Biochemist: The target is an acyl carrier protein from Actinomycetota, and the binder is a nanobody.

Target sequence: MTTVAEPAQLHDLIADVLDLDPGTVTDADTPATLPAWTSLRHLQLVVTLEEVYAVSFAYEEVRDVPSIGFLRDLLRGKGAAV

Starting nanobody: QVQLVESGGGLVQAEGSLRLSCLVSGDVSGFRSEGWYRQAPGKQREFVARINWFGELRYADSVRGRFTISKDNSKKTLYLQMGSLQPEDTAVYYCRLRGGVIYWGQGTQVTVSS

Structure prediction before any mutation:
């Protein structure tokens, strides 16, 4: 019996942290389009992304996040394979 | 290395119950979310239920009120209690563990006869 492994998708990780259904999040989503993206969830998301992708964020990098696409680009700039 | 072993599937009559188990072995450090997906013949794999890192539960609308997800961390086991089963619930059920990598079990067949 063989467990199958595959890379996690950024959108699904974010949906999980925001307590949303899988497949409901896109790069175009913002804190304004996702009411579940509260200040508390934002902190949880930042900590989760740092752990999962083994990166560190400076406060100014994540203080104001305009969209999920911005987060993807920020992660790519830090070497994450997203 | 991480392994997922599902058990508890089988043939059951409509309105019956089954309990699925998923034994997690290996070291899965860091963030994780644990859940169940299912795939019926000719259909895409679909979400059933999950427990996220923070302990929050989520269910697909089609199973809410009938299925219950739970886990026992001391036994490294994820459960899906399935009640009021209908023929439409017939599928291969997969255990899924997600962190930076997604792990899928091999699946366990659930068949609900009318």
């Amino acid at each position: 019996m063989t467990t199958v492994a595959e890379p996690a998708q950024l959108h699904d990780l974010i949906a999980d942290v925001l307590d949303l259904d899988p497949g409901t999040v896109t790069d175009a989503d913002t804190p304004a389009t996702l009411p579940a993206w509260t200040s508390l969830r934002h902190l949880q998301l930042v900590v989760t992304l740092e752990e999962v992708y083994a990166v560190s964020f400076a406060y100014e990098e994540v203080r104001d996040v305009p969209s999920i696409g911005f987060l993807r680009d920020l992660l790519r700039g830090k070497g994450a394979a997203v | 290395q991480v392994q997922l072993v599902e058990s508890g599937g089988g043939l059951v009559q409509a309105e019956g119950s089954l309990r699925l188990s998923c034994l997690v072995s290996g070291d899965v450090s860091g963030f994780r979310s644990e859940g169940w997906y299912r795939q019926a013949p000719g259909k895409q794999r679909e979400f059933v239920a999950r427990i996220n890192w923070f302990g929050e539960l989520r269910y697909a609308d089609s199973v809410r009120g009938r299925f219950t997800i739970s886990k026992d961390n001391s036994k490294k086991t994820l459960y899906l209690q399935m009640g009021s089963l209908q023929p439409e619930d017939t599928a291969v059920y997969y255990c899924r563990l997600r962190g930076g990598v997604i792990y899928w079990g091999q699946g366990t067949q659930v068949t609900v006869s009318s």

Where do they meet?

Structural biologist: Along the target's N-terminal strand, an acidic helix and loop spanning D12 to P22, and a helical face from R41 to V52. Nanobody residues are numbered sequentially along the chain. All structures and outcomes here are computed, not measured.

Biochemist: The first trial is R98L in CDR3. The arginine touches target L13, hydrogen-bonds to the D12 backbone and forms a salt bridge with D16. Does the variant gain or lose affinity?

Structural biologist: It gains a great deal of predicted affinity and becomes the incumbent, the design to beat. Leucine lies against target D12, L13 and D16. Despite the surrounding acids, the spot by L13 probably suits a medium-sized hydrophobic side chain.

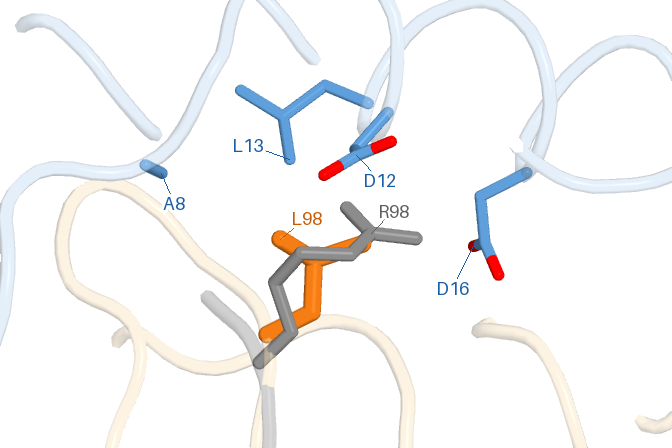
R98L beside target A8, D12, L13 and D16, with the old side chain gray, the new one orange and target residues blue. Only one of the repeated predictions is pictured each time, with dashes for its possible hydrogen bonds; the text goes by what most predictions agree on, which may be fewer bonds.

Biochemist: In CDR3, I102 pairs backbones with target E6 and rests on E6 and A8. Is I102T an improvement?

Structural biologist: Yes, a predicted improvement, and it is kept. Threonine retains both interactions with target E6 but leaves A8. A smaller, polar side chain may be more comfortable beside that glutamate, while its branching still suits a strand.

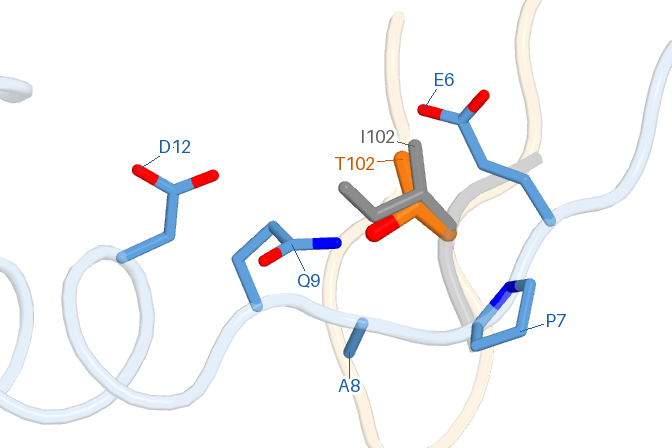
I102T with target E6, P7, A8, Q9 and D12.

Biochemist: Suppose someone swaps in G100T and V101M in CDR3. The glycine shares a backbone hydrogen bond with target A8, and the valine touches A5. Is that an upgrade?

Structural biologist: Yes, a computed upgrade, and both carry forward. T100 only grazes target A8 and V52, while M101 spreads across target A5, E6 and P7. That broader coverage may help, though neither swap is tested alone.

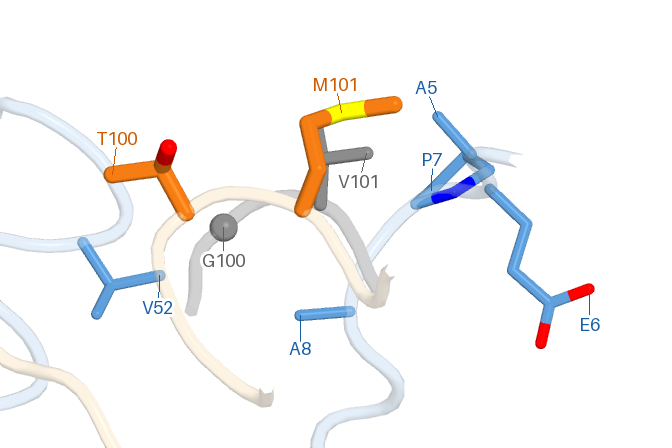
G100T and V101M with target A5 to A8 and V52.

Biochemist: R32 in CDR1 has no lasting target contact. Does R32V gain or lose affinity?

Structural biologist: It loses predicted affinity, so the incumbent stands. The valine meets target T48 and V52. Nanobody W53 picks up target V47 and T48, and R50 settles against target D16, while T102 loses its packing on target E6. These mostly added contacts don't explain the loss.

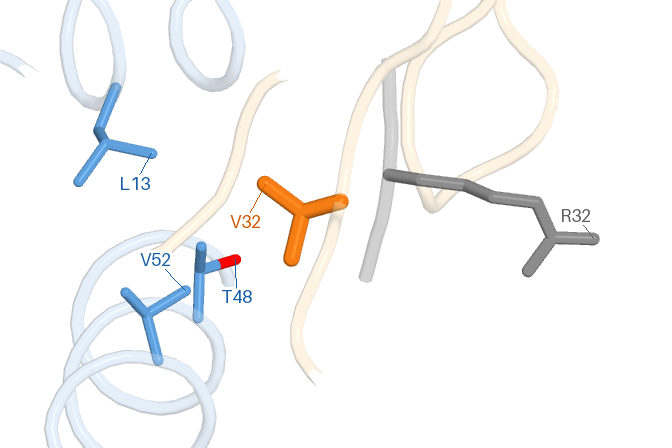
R32V with target L13, T48 and V52.

Biochemist: F31 in CDR1 sits against target L13, T48 and V52, and its backbone hydrogen-bonds to E51. Does F31A improve on the incumbent?

Structural biologist: No, it's predicted to be on par, and F31 stays. Alanine makes no persistent contact, which suggests that the ring contributes less than its position implies.

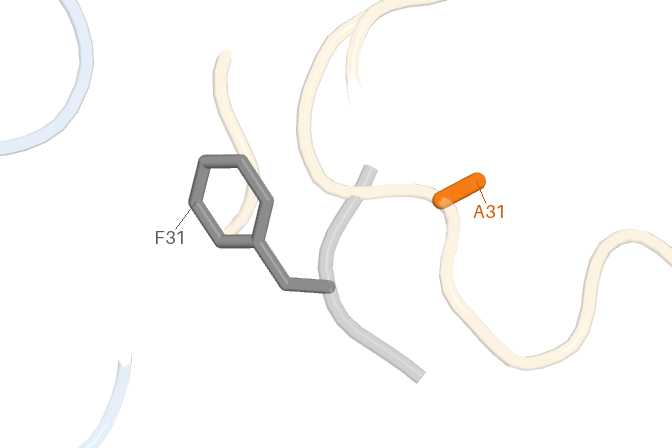
F31A, with the old binder laid onto the new pose.

Biochemist: Suppose T100, which just brushes target A8 and V52, becomes leucine. Is T100L an upgrade?

Structural biologist: No, more of a wash in the predictions, so it is set aside. L100 makes a backbone hydrogen bond with target A8 and reaches target V52 and Y53, but T102 stops packing against target E6. The changes may cancel.

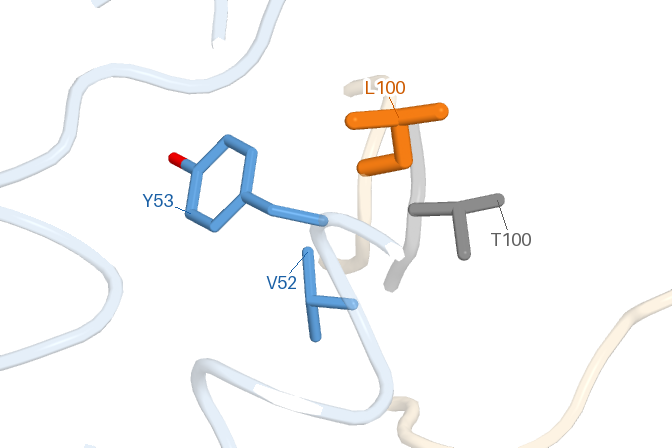
T100L with target V52 and Y53.

Biochemist: Now N52S with R58Q, in CDR2. N52 hydrogen-bonds to the backbone of target D16. R58 lies along target D19, L20 and D21, bonding to the D19 backbone and forming salt bridges with both aspartates. Is affinity gained or lost?

Structural biologist: Predicted affinity falls sharply, and neither swap is kept. S52 hardly reaches target D16, though R50 now leans on it. Q58 touches target D19 and hydrogen-bonds to D21, without the salt bridges. Losing positive charge at this acidic loop is a plausible cause, but the missing N52 bond could matter too.

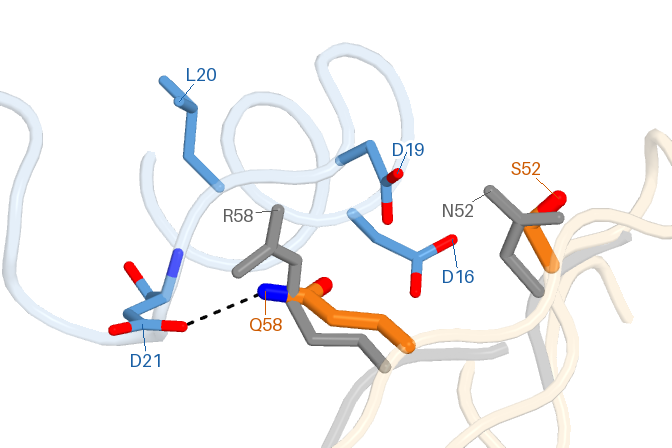
N52S and R58Q with target D16, D19, L20 and D21.

Biochemist: G99 in CDR3 only skims target A8, L13 and V52. Is G99A an improvement?

Structural biologist: Yes, modelled binding improves, making this the incumbent. Alanine's contacts are just as faint, although neighboring T100 now rests on target V52. Replacing a flexible glycine may steady the loop.

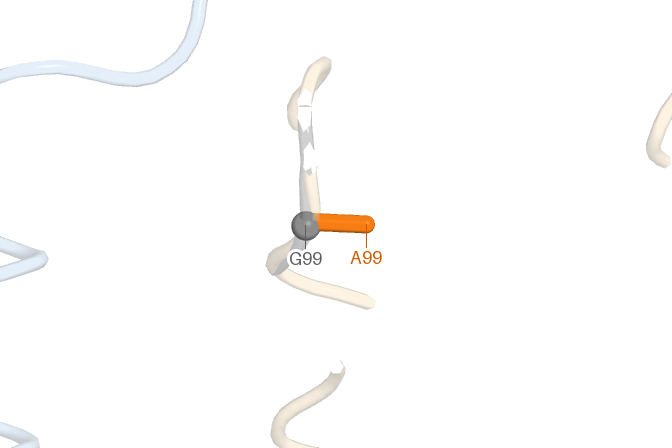
G99A in the nanobody.

Biochemist: Suppose R32V, W53K and M101Y go in together. R32 has no stable partner, W53 in CDR2 grazes target D16, and M101 covers target A5 to P7. An upgrade?

Structural biologist: Yes, a predicted upgrade, and all three stay. V32 touches target L13, K53 hydrogen-bonds to target T48 and forms a salt bridge with E51, and Y101 covers the same stretch as methionine. Nanobody S33 and R50 gain packing on target D16 and D19 respectively, and R96 gains a salt bridge to D16. F31 lets go of target L13, T48 and E51. The new charge pairs may help, but no swap can take sole credit. Since R32V alone is unfavorable earlier, its effect either depends on context or is outweighed here.

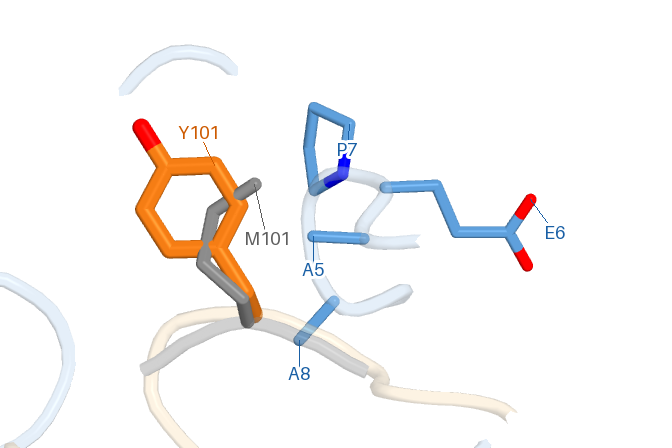
M101Y with target A5, E6, P7 and A8.

Biochemist: A99 is in only faint contact with target A8, L13 and V52. Does A99S gain or lose affinity?

Structural biologist: Neither; predicted affinity is conserved, and alanine stays. Serine skims the same residues, while Y101 slips off target A5. That fits the idea that either small side chain can restrain the loop better than glycine.

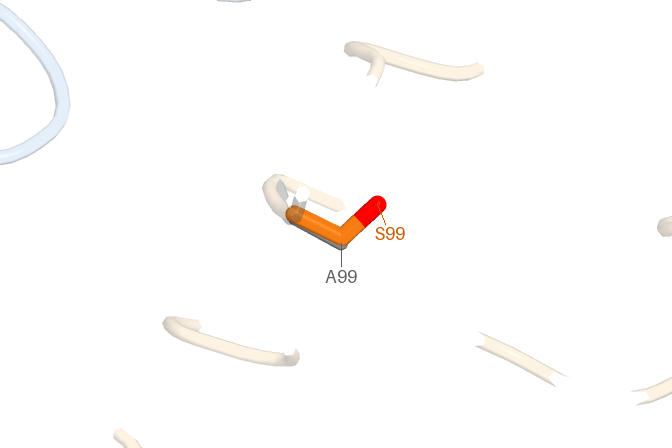
A99S in the nanobody.

Biochemist: L98 rests on target D12, L13 and D16. Is L98F an improvement?

Structural biologist: No, it's a predicted step backward, so leucine remains. The ring keeps those contacts and adds target A8, while nanobody V5 and V32 pick up target M1 and D16 respectively. However, R96 loses its salt bridge to target D16, R50 its packing on target D19, and Y101 its contact with target A5. The bulkier ring probably unsettles its neighbors.

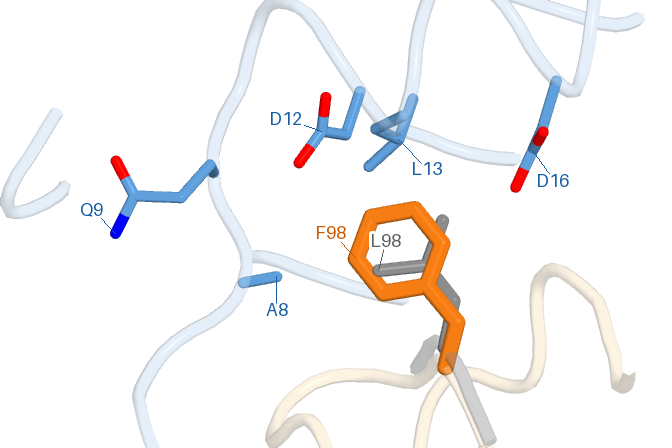
L98F with target A8, Q9, D12, L13 and D16.

Biochemist: Suppose someone makes V32A and Y101H, where the valine touches target L13 and the tyrosine spans target A5 to P7. Is that an upgrade?

Structural biologist: No, a computed downgrade, and both are dropped. A32 scarcely reaches the target, and H101 holds only target E6. K53 gains packing on target T48, but R50 and L98 lose theirs on target D19 and D16 respectively, and T100 loses the backbone bond to target A8 that it has in the incumbent. Reduced nonpolar coverage at either swapped position could be responsible.

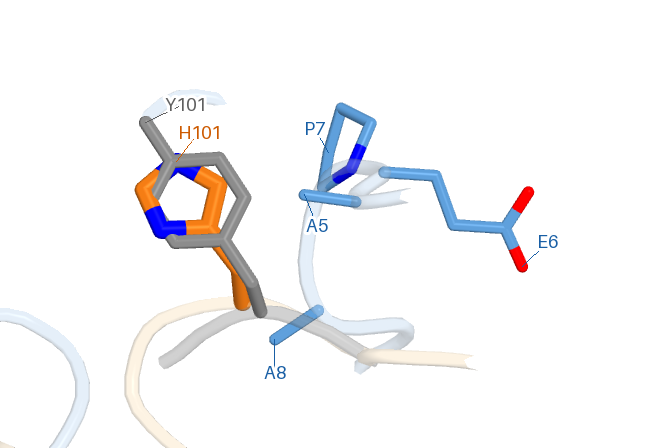
Y101H with target A5, E6, P7 and A8.

Biochemist: Y101F removes the hydroxyl from that tyrosine over target A5 to P7. Does affinity rise or fall?

Structural biologist: Neither; computed affinity holds, and tyrosine is retained. Phenylalanine covers target E6 and P7 without A5, so the hydroxyl seems dispensable.

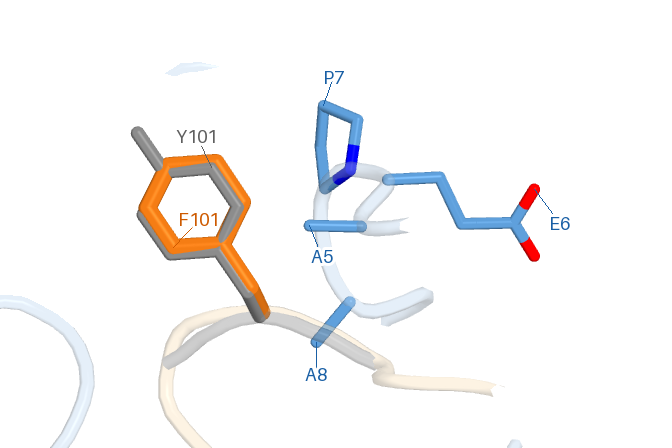
Y101F with target A5, E6, P7 and A8.

Biochemist: Take N52F, R58E and Y103V together. N52 bonds to the target's D16 backbone, R58 pairs with target D19 and D21, and Y103 in CDR3 lies on target T3 and A5. Is this an improvement?

Structural biologist: No, it's a large predicted step backward, and the incumbent stands. No reliable pose emerges, so there are no new contacts to describe. Glutamate would be expected to repel the acidic loop, but added bulk at nanobody position 52 or the lost ring at 103 could also contribute.

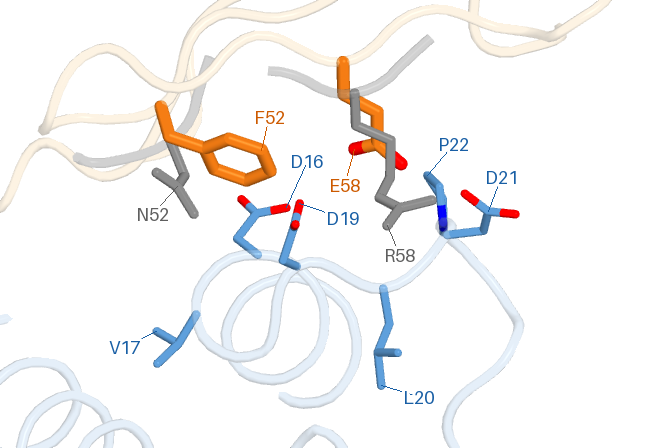
N52F and R58E with target D16, V17 and D19 to P22.

Biochemist: Suppose V32, against target L13, becomes threonine. Is V32T an upgrade?

Structural biologist: No, it's predicted to be a wash, and valine stays. Threonine touches target L13 too, so its similar branched shape apparently serves as well.

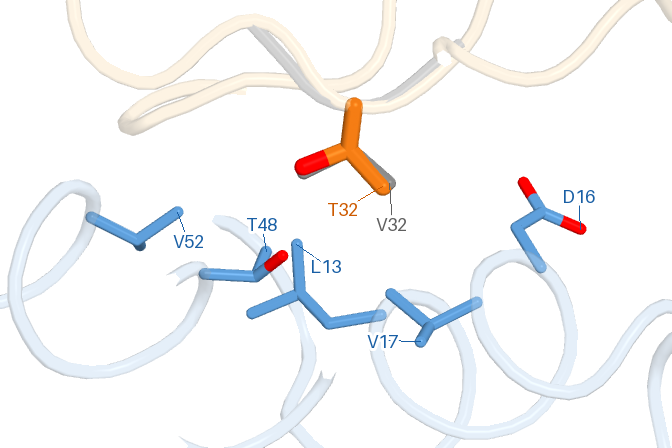
V32T with target L13, D16, V17, T48 and V52.

Biochemist: L57 in CDR2 grazes target D19, while T100 pairs backbones with target A8 and hydrogen-bonds to the backbone of target V52. Does L57I with T100A gain or lose affinity?

Structural biologist: Neither; modelled affinity is conserved, and the incumbent is unchanged. I57 stays marginal, and A100 keeps the bond to target A8 but loses the one to V52. As with T100L, side-chain identity here seems to matter little.

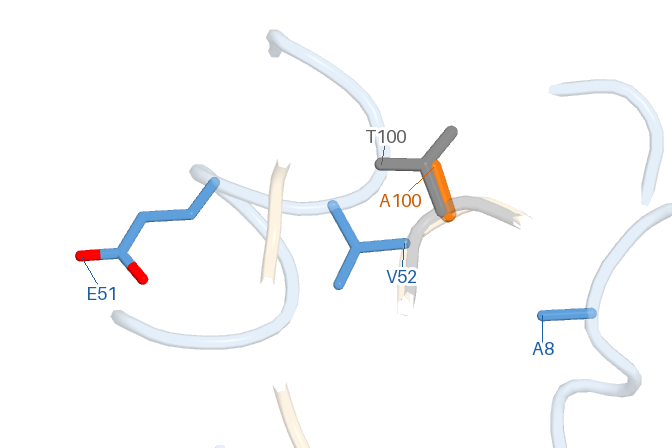
T100A with target A8, E51 and V52.

Biochemist: Which design comes out best overall?

Structural biologist: The one carrying R32V, W53K, R98L, G99A, G100T, V101Y and I102T. It is predicted to bind far better than the start, with a confidently modelled interface.

Final nanobody: QVQLVESGGGLVQAEGSLRLSCLVSGDVSGFVSEGWYRQAPGKQREFVARINKFGELRYADSVRGRFTISKDNSKKTLYLQMGSLQPEDTAVYYCRLLATYTYWGQGTQVTVSS

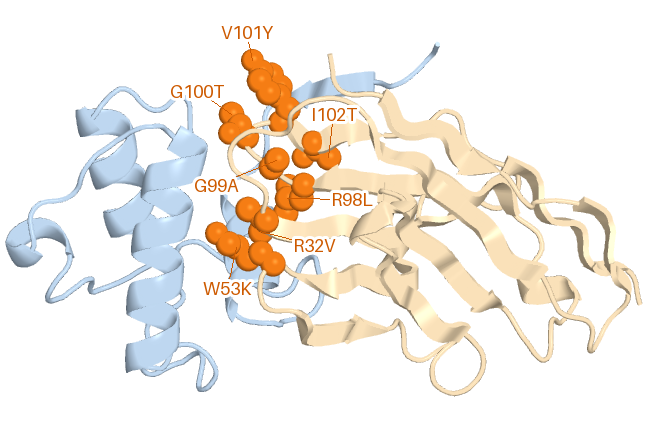
The final complex, with the target pale blue, the binder pale orange and side chains that differ from the start as orange spheres.

Biochemist: So what does this target want from a binder?

Structural biologist: The predictions favor backbone pairing along its N-terminal strand, through nanobody positions 100, 102 and 104. Threonine is preferred to isoleucine at 102, tyrosine or phenylalanine serves at 101, and 100 is tolerant. The clearest single gain is leucine at 98, against target L13, where arginine and phenylalanine both fare worse. Alanine or serine suits 99, and valine or threonine fits 32 in the final setting.

Around that center, the favored design matches target acids with positive charges: R96 with D12 and D16, R50 with D16 and D19, R58 with D19 and D21, and K53 with E51. Nanobody N52 adds a hydrogen bond to the target's backbone. The predictions argue against extra bulk at 98, against shrinking 32 and 101 together, and most strongly against the combinations that replace both N52 and R58.